User: The target is an HNH endonuclease, and the binder is a nanobody. What chemical problem does this site pose?

Target sequence: MNTAFDAIDFSVAMTNQLFSYDSKTGVIRLKSTGCKIGNLNTADGGTRIEYNGKTLSGARVAWIIETGNTIPPGFAVVCRQRTPGHYGNRMSNLYLVDVARDPNFYA

Starting nanobody: EVQLVESGGGLVQPGGSLRLSCAASGFTISTYYMSWVRQAPGKGLEWIGRINNSGDTKYNPSLESLVTISRDNSKNTLYLQMNSLRAEDTATYYCARFPNYDDNDGSERTYWGQGTTVTVSS

Co-folded model of the target and the binder:
Amino acid sequence: MNTAFDAIDFSVAMTNQLFSYDSKTGVIRLKSTGCKIGNLNTADGGTRIEYNGKTLSGARVAWIIETGNTIPPGFAVVCRQRTPGHYGNRMSNLYLVDVARDPNFYA
Amino acid sequence: EVQLVESGGGLVQPGGSLRLSCAASGFTISTYYMSWVRQAPGKGLEWIGRINNSGDTKYNPSLESLVTISRDNSKNTLYLQMNSLRAEDTATYYCARFPNYDDNDGSERTYWGQGTTVTVSS
Repeated sequence: MNTAFDAIDFSVAMTNQLFSYDSKTGVIRLKSTGCKIGNLNTADGGTRIEYNGKTLSGARVAWIIETGNTIPPGFAVVCRQRTPGHYGNRMSNLYLVDVARDPNFYA
Repeated sequence: EVQLVESGGGLVQPGGSLRLSCAASGFTISTYYMSWVRQAPGKGLEWIGRINNSGDTKYNPSLESLVTISRDNSKNTLYLQMNSLRAEDTATYYCARFPNYDDNDGSERTYWGQGTTVTVSS
């Protein structure tokens, strides 16, 4: 499953309430437990976060926390380089892509 | 009508410095988070950083040593200072008003400038 485009977003406020993010390492933690969260999604090199029956993209969570902003409609957050583990979500590896204008971004 | 107009781009030698401007109209920039993003040829949009309504800045870690965001509220203008420029910094630079953090229902839209092109080449 490609979570970079199809993932559900929580609000900026809820995302910050639930998760923490280290922009240099890409690590996302659940604040309630302090534990790293997210499973590697080998299809796109990102991570998938399961929370309360919802699937979130690790890259989108990272973007929302780091920038303080939602992602504009029609855009995806993609990892520039596929990197093992959470490191793929480091901020220096994240791009916004307009899905309508880049038909090959999932390739 | 909200408008953002970037300027200050051009050709610069490696190691040089450049200050970009973003003139805003139709809203007061000090009431919104304002961001700079860039797009190198054939690449996606890379977030550079933002200045929030209190004047606090935050930057992409890959660029934080090279860039400074500031604003002049009397001119309703956002600035991006770039130093120690490298060939990889060649890109079109955009200022943007992303939806405000406090308006998280998704009803506000993103406003983009037209972009200003910076070319770093010897």

Expert: The nanobody has to cover hydrophobic side chains while satisfying the polar groups among them. The target presents W63, M91, Y95 and L96, the opposite charges of K24 and E66, and a loop from G68 to P73 with backbone groups available for hydrogen bonding. Every structure and outcome here is computed, and none is measured. Numbering runs sequentially along each chain and follows no antibody scheme.

The starting design relies heavily on its framework. Its L45 pairs backbone to backbone with target L96, and its W47 lies against target W63, E66, T67 and M91. Binder E64 and the CDR2 residue K58 form salt bridges with target K24 and E66, respectively. Each round edits the baseline, meaning the best nanobody so far.

User: What does Y33E do in CDR1?

Expert: The modelled interface deteriorates. Binder Y33 only grazes target T67, G68 and N69, and with glutamate there is no reliable placement of the nanobody, so the new contacts are unknown. The starting design remains the baseline.

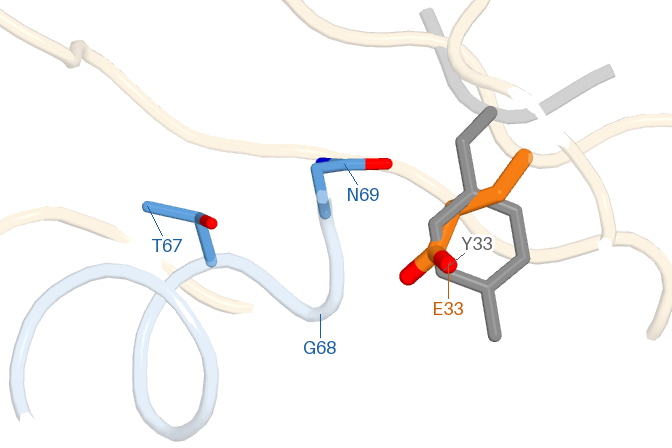
Y33E beside target T67, G68 and N69, with the old side chain gray, the new one orange and target residues blue. These views use one predicted model apiece and draw its polar contacts as dashes; the text goes by what most predictions agree on, which may be fewer bonds.

User: And F98L, in CDR3?

Expert: It is computed to be strongly unfavorable and is dropped. The phenylalanine rests against target N69 and L96, whereas the leucine variant has no dependable pose. Leucine is also hydrophobic, which suggests that the ring's size or flat shape matters.

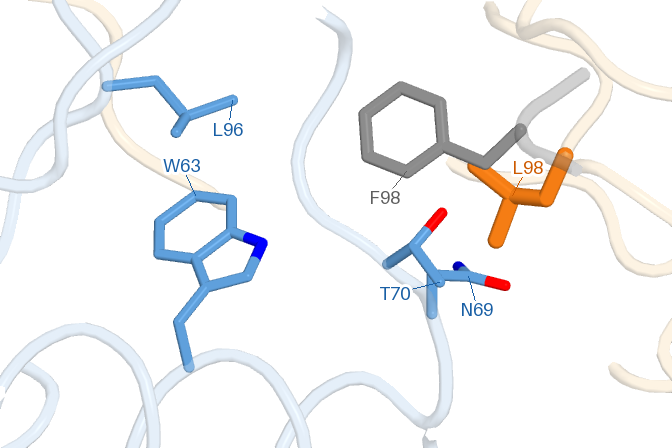
F98L laid onto the earlier design's pose, with target W63, N69, T70 and L96.

User: What about reversing a CDR3 charge with E108R?

Expert: The modelled interface improves, and E108R enters the baseline. Glutamate has no consistent contact with the target, and arginine merely brushes target P73. Elsewhere, binder K43 gains packing against target Y95. No new salt bridge appears, so the benefit may be indirect, through overall charge or the conformation of CDR3.

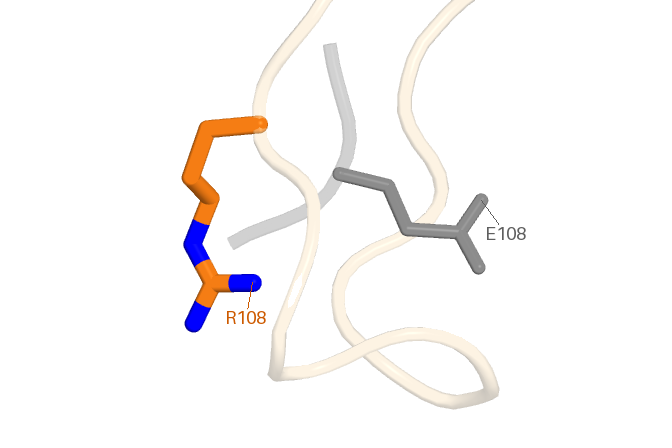
E108R, with no target residue near enough to be drawn.

User: How does Y101N fare on that baseline?

Expert: This CDR3 edit is computed to be favorable and is carried forward. The tyrosine, which meets target V12 in the starting design, lies against T70 in this baseline. Asparagine keeps T70, adds target S11 and hydrogen bonds to the backbone of V12. The backbone of binder P99 also gains a hydrogen bond to target N69. A smaller polar side chain may fit between these target segments more easily than a ring.

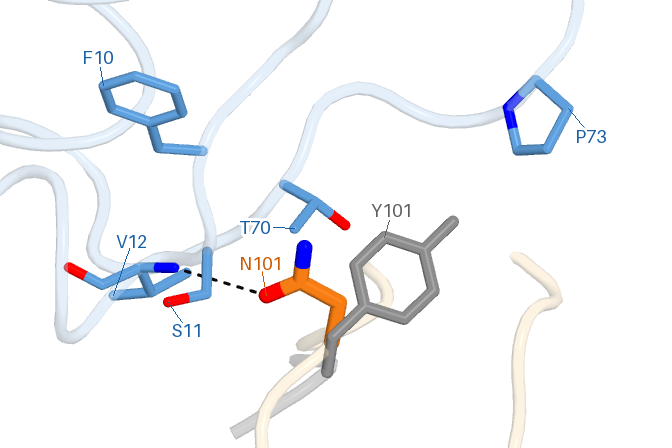
Y101N among target F10, S11, V12, T70 and P73.

User: With those two edits in place, what does F98L do?

Expert: The modelled interface again deteriorates sharply, so F98 stays. Here it contacts target N69, P72 and L96, and its backbone hydrogen bonds to N69. The leucine variant once more cannot be placed with confidence, so the added edits do not appear to compensate for the ring.

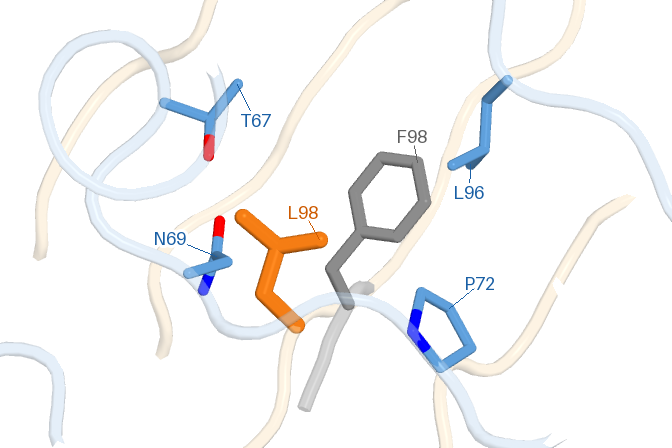
F98L superimposed on the earlier design's pose, with target T67, N69, P72 and L96.

User: What happens with R108V?

Expert: The modelled interface is essentially unchanged, and the baseline keeps arginine. Both side chains only skim target P73. Since uncharged valine does about as well, the earlier gain plausibly owes more to removing glutamate than to adding a positive charge.

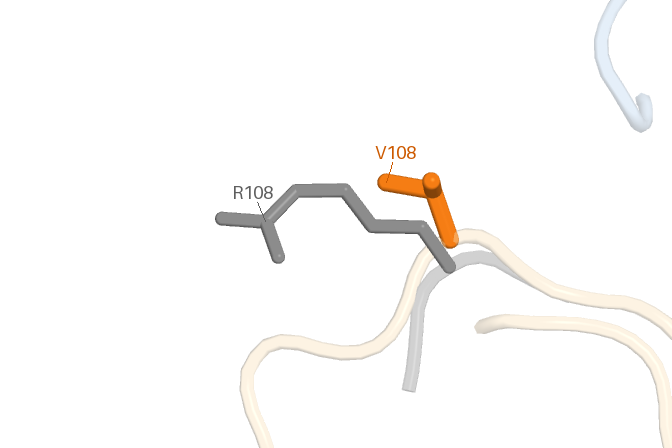
R108V, with no target residue within drawing distance.

User: How about F98M?

Expert: That is computed to be highly unfavorable, and it is set aside. Phenylalanine's defined seat against target N69, P72 and L96 gives way to an uncertain pose. Neither flexible methionine nor branched leucine substitutes, strengthening the inference that this surface suits a broad, rigid aromatic face.

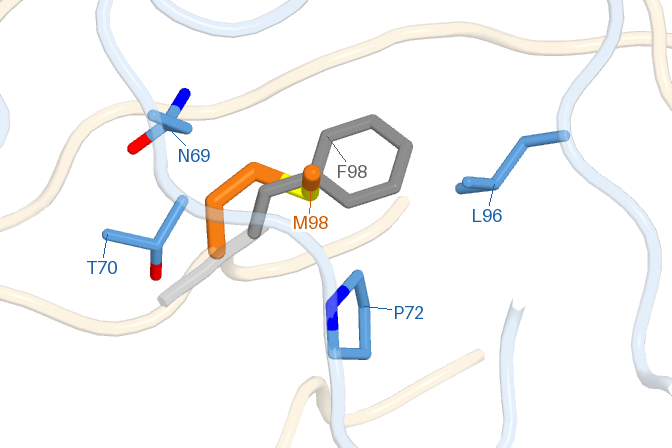
F98M near target N69, T70, P72 and L96.

User: Next door in CDR3, what comes of P99Y?

Expert: It is computed to be roughly neutral, so proline stays. Binder P99 hydrogen bonds through its backbone to target N69 and T70. Tyrosine retains the T70 bonds and adds packing there, but lacks the bond to N69. Backbone interactions can survive a change of side chain, which may explain the tolerance.

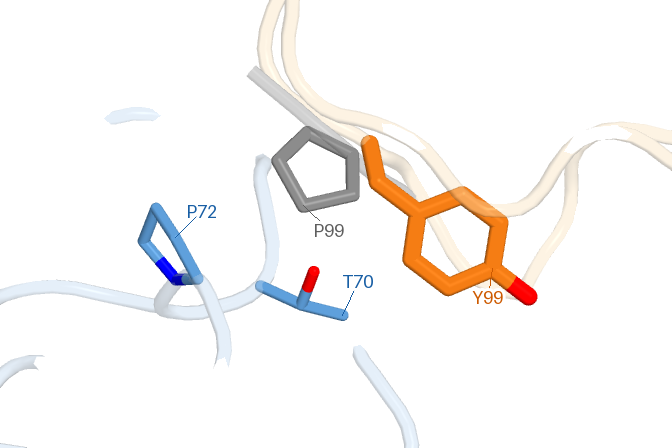
P99Y alongside target T70 and P72.

User: And a small side chain there, P99A?

Expert: The modelled interface holds level, and the edit is not kept. Alanine also preserves the backbone bonds to target T70 without the one to N69. Binder D102 gains a hydrogen bond to the backbone of target V12 and contact with A13, for no net predicted benefit. Proline's ring seems dispensable on this baseline.

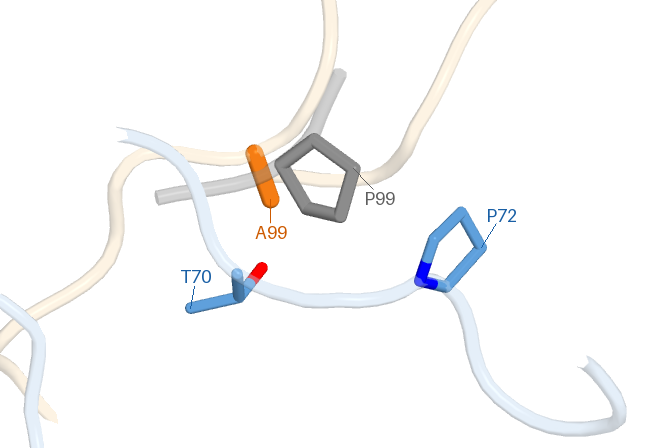
P99A alongside target T70 and P72.

User: What does the round with T110W show?

Expert: The modelled interface deteriorates, and threonine remains at this CDR3 position. It contacts only target P72, while tryptophan spreads over T70, I71, P72 and L96. Binder S62 and D102 also pick up target S92 and A13, respectively, but binder F98 loses its packing on P72. The bulky indole probably competes with F98 for the same surface, so more contact need not mean a better design.

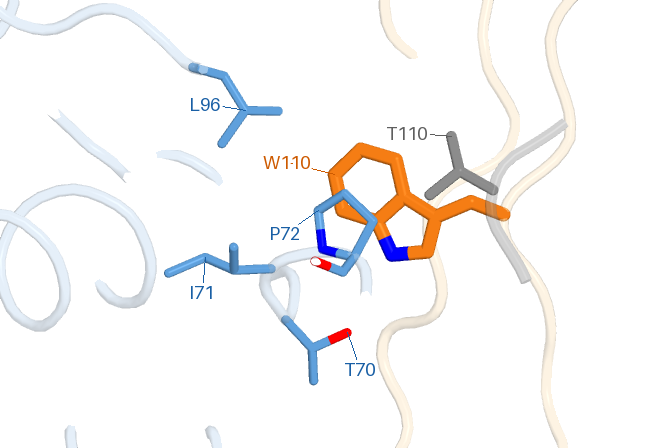
T110W with target T70, I71, P72 and L96.

User: Moving to CDR2, what about R50L?

Expert: It is computed to be very unfavorable and is discarded. Arginine makes only glancing contact with target T67, and leucine packs against it. Binder L45 gains target F75, and binder S62 gains target S92. However, binder Y33 loses target G68, binder K43 loses target Y95, and the P99 backbone loses its bond to target N69. Such scattered changes suggest that arginine helps set how the nanobody sits.

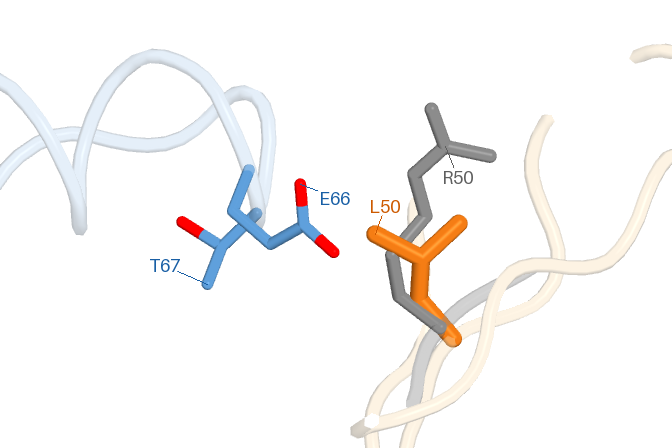
R50L facing target E66 and T67.

User: What is the effect of lengthening the amide side chain with N101Q?

Expert: The modelled interface stays about the same, and N101 is retained. Glutamine keeps target T70 but gives up S11 and the hydrogen bond to V12, while binder R108 settles against target P73. That hydrogen bond alone is therefore unlikely to explain the gain from Y101N. Replacing the ring with an amide may be what counts.

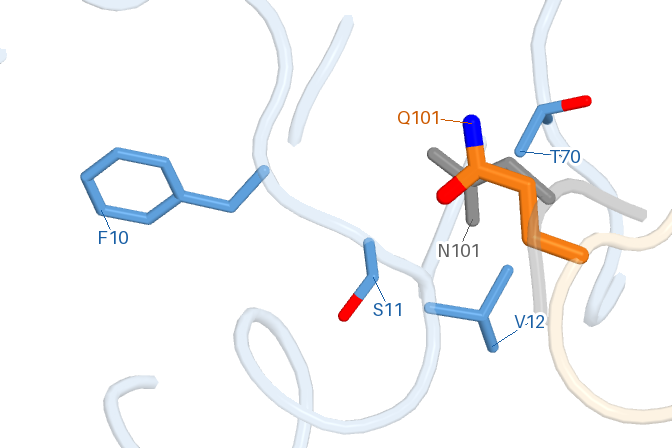
N101Q near target F10, S11, V12 and T70.

User: How does Y33E behave on the present baseline?

Expert: The modelled interface deteriorates severely, so tyrosine stays. It now lies against target G68 and N69, whereas glutamate scarcely reaches T67, G68 and N69. Binder P99 loses backbone hydrogen bonds to target N69 and T70, and binder K43 leaves target Y95. A new bond from binder K58 to the target E66 backbone and contact between binder S62 and target S92 do not compensate. A ring can probably cover this loop without the cost of stripping water from a carboxylate.

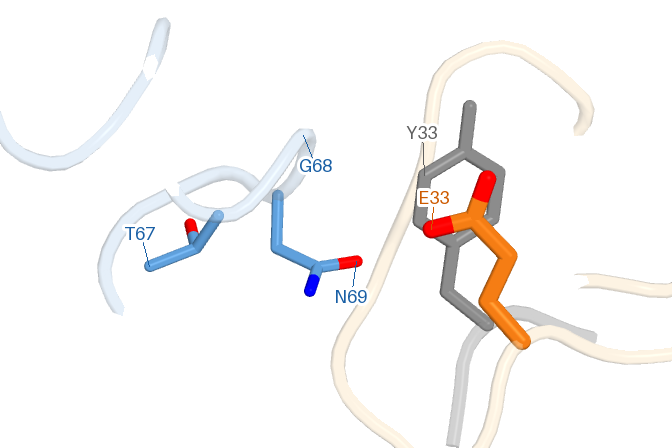
Y33E next to target T67, G68 and N69.

User: What does T110S give?

Expert: The modelled interface improves, and serine joins the baseline. It contacts target P72 just as threonine does, and binder R108 now packs against target P73. Serine keeps the hydroxyl and sheds a methyl group. Taken with the tryptophan result, this suggests that less bulk lets CDR3 settle against the target's two prolines.

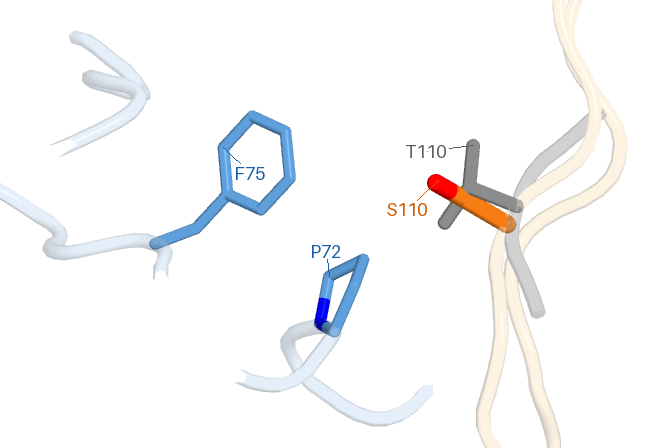
T110S with target P72 and F75.

User: And P99L, with that serine present?

Expert: The edit is computed to be unfavorable and is left out. In this baseline proline also packs against target P72. Leucine keeps the backbone bonds to target T70 but loses that packing and the N69 bond. Binder N101 loses its bond to target V12, and binder R108 its packing on P73. Size alone is a poor explanation, since tyrosine is tolerated on the earlier baseline. Either leucine's shape or the changed setting could be responsible.

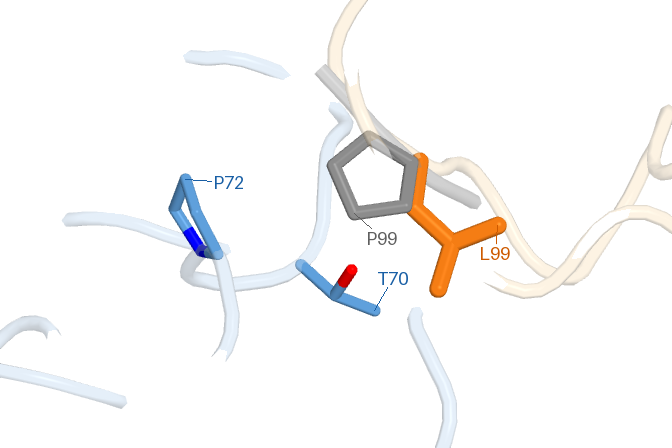
P99L beside target T70 and P72.

User: What does R50L do in this setting?

Expert: Again the modelled interface deteriorates greatly, and arginine is kept. It lightly touches target E66 and T67, while leucine rests on T67 and binder K58 gains a bond to the E66 backbone. Binder F98 and P99 both lose their backbone bonds to target N69, and R108 loses its packing on P73. Both R50L rounds disturb bonding to N69, hinting at a supporting role that arginine's own contacts do not explain.

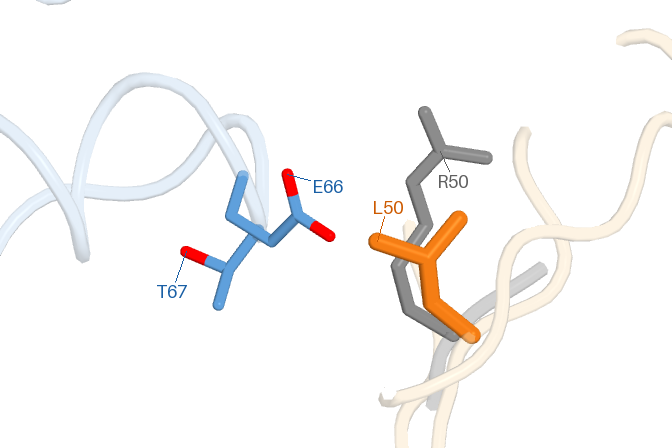
R50L near target E66 and T67.

User: Which design ranks best overall?

Expert: It is Y101N+E108R+T110S, whose modelled interface improves greatly over the start and is predicted with confidence.

Final nanobody: EVQLVESGGGLVQPGGSLRLSCAASGFTISTYYMSWVRQAPGKGLEWIGRINNSGDTKYNPSLESLVTISRDNSKNTLYLQMNSLRAEDTATYYCARFPNNDDNDGSRRSYWGQGTTVTVSS

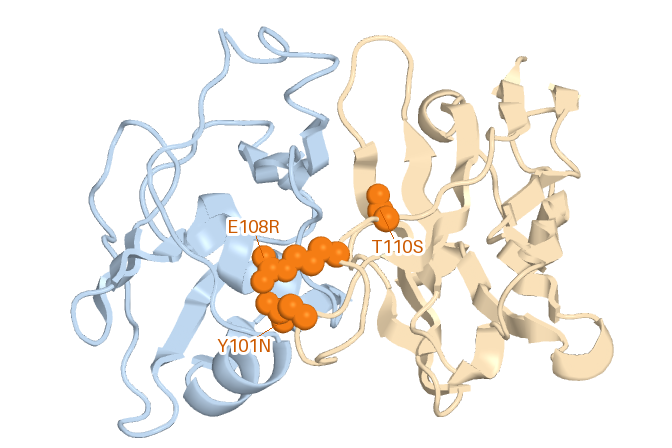
The whole final complex, with the target pale blue, the binder pale orange and the side chains of Y101N+E108R+T110S as orange spheres.

User: So what does this target want from a binder?

Expert: The predictions favor a framework surface covering the hydrophobic residues, with CDR3 running along the target's N69 to P73 loop. Binder L45 and W112 meet target L96, binder W47 covers target W63 and M91, and binder K58 and E64 supply salt bridges. None of these positions is edited, so their importance is inferred from contacts alone.

Among the binder's edited positions, the strongest preferences are for phenylalanine at 98, against target N69, P72 and L96, tyrosine at 33, over target G68, and arginine at 50, despite its sparse contacts. The predictions also favor an amide at 101, a small serine at 110, and either arginine or valine at 108. Position 99 bonds to target T70 through its backbone, and no tested replacement beats proline.

They argue against leucine or methionine at 98, glutamate at 33 or 108, leucine at 50 or 99, and tryptophan at 110, where extra bulk appears to crowd F98.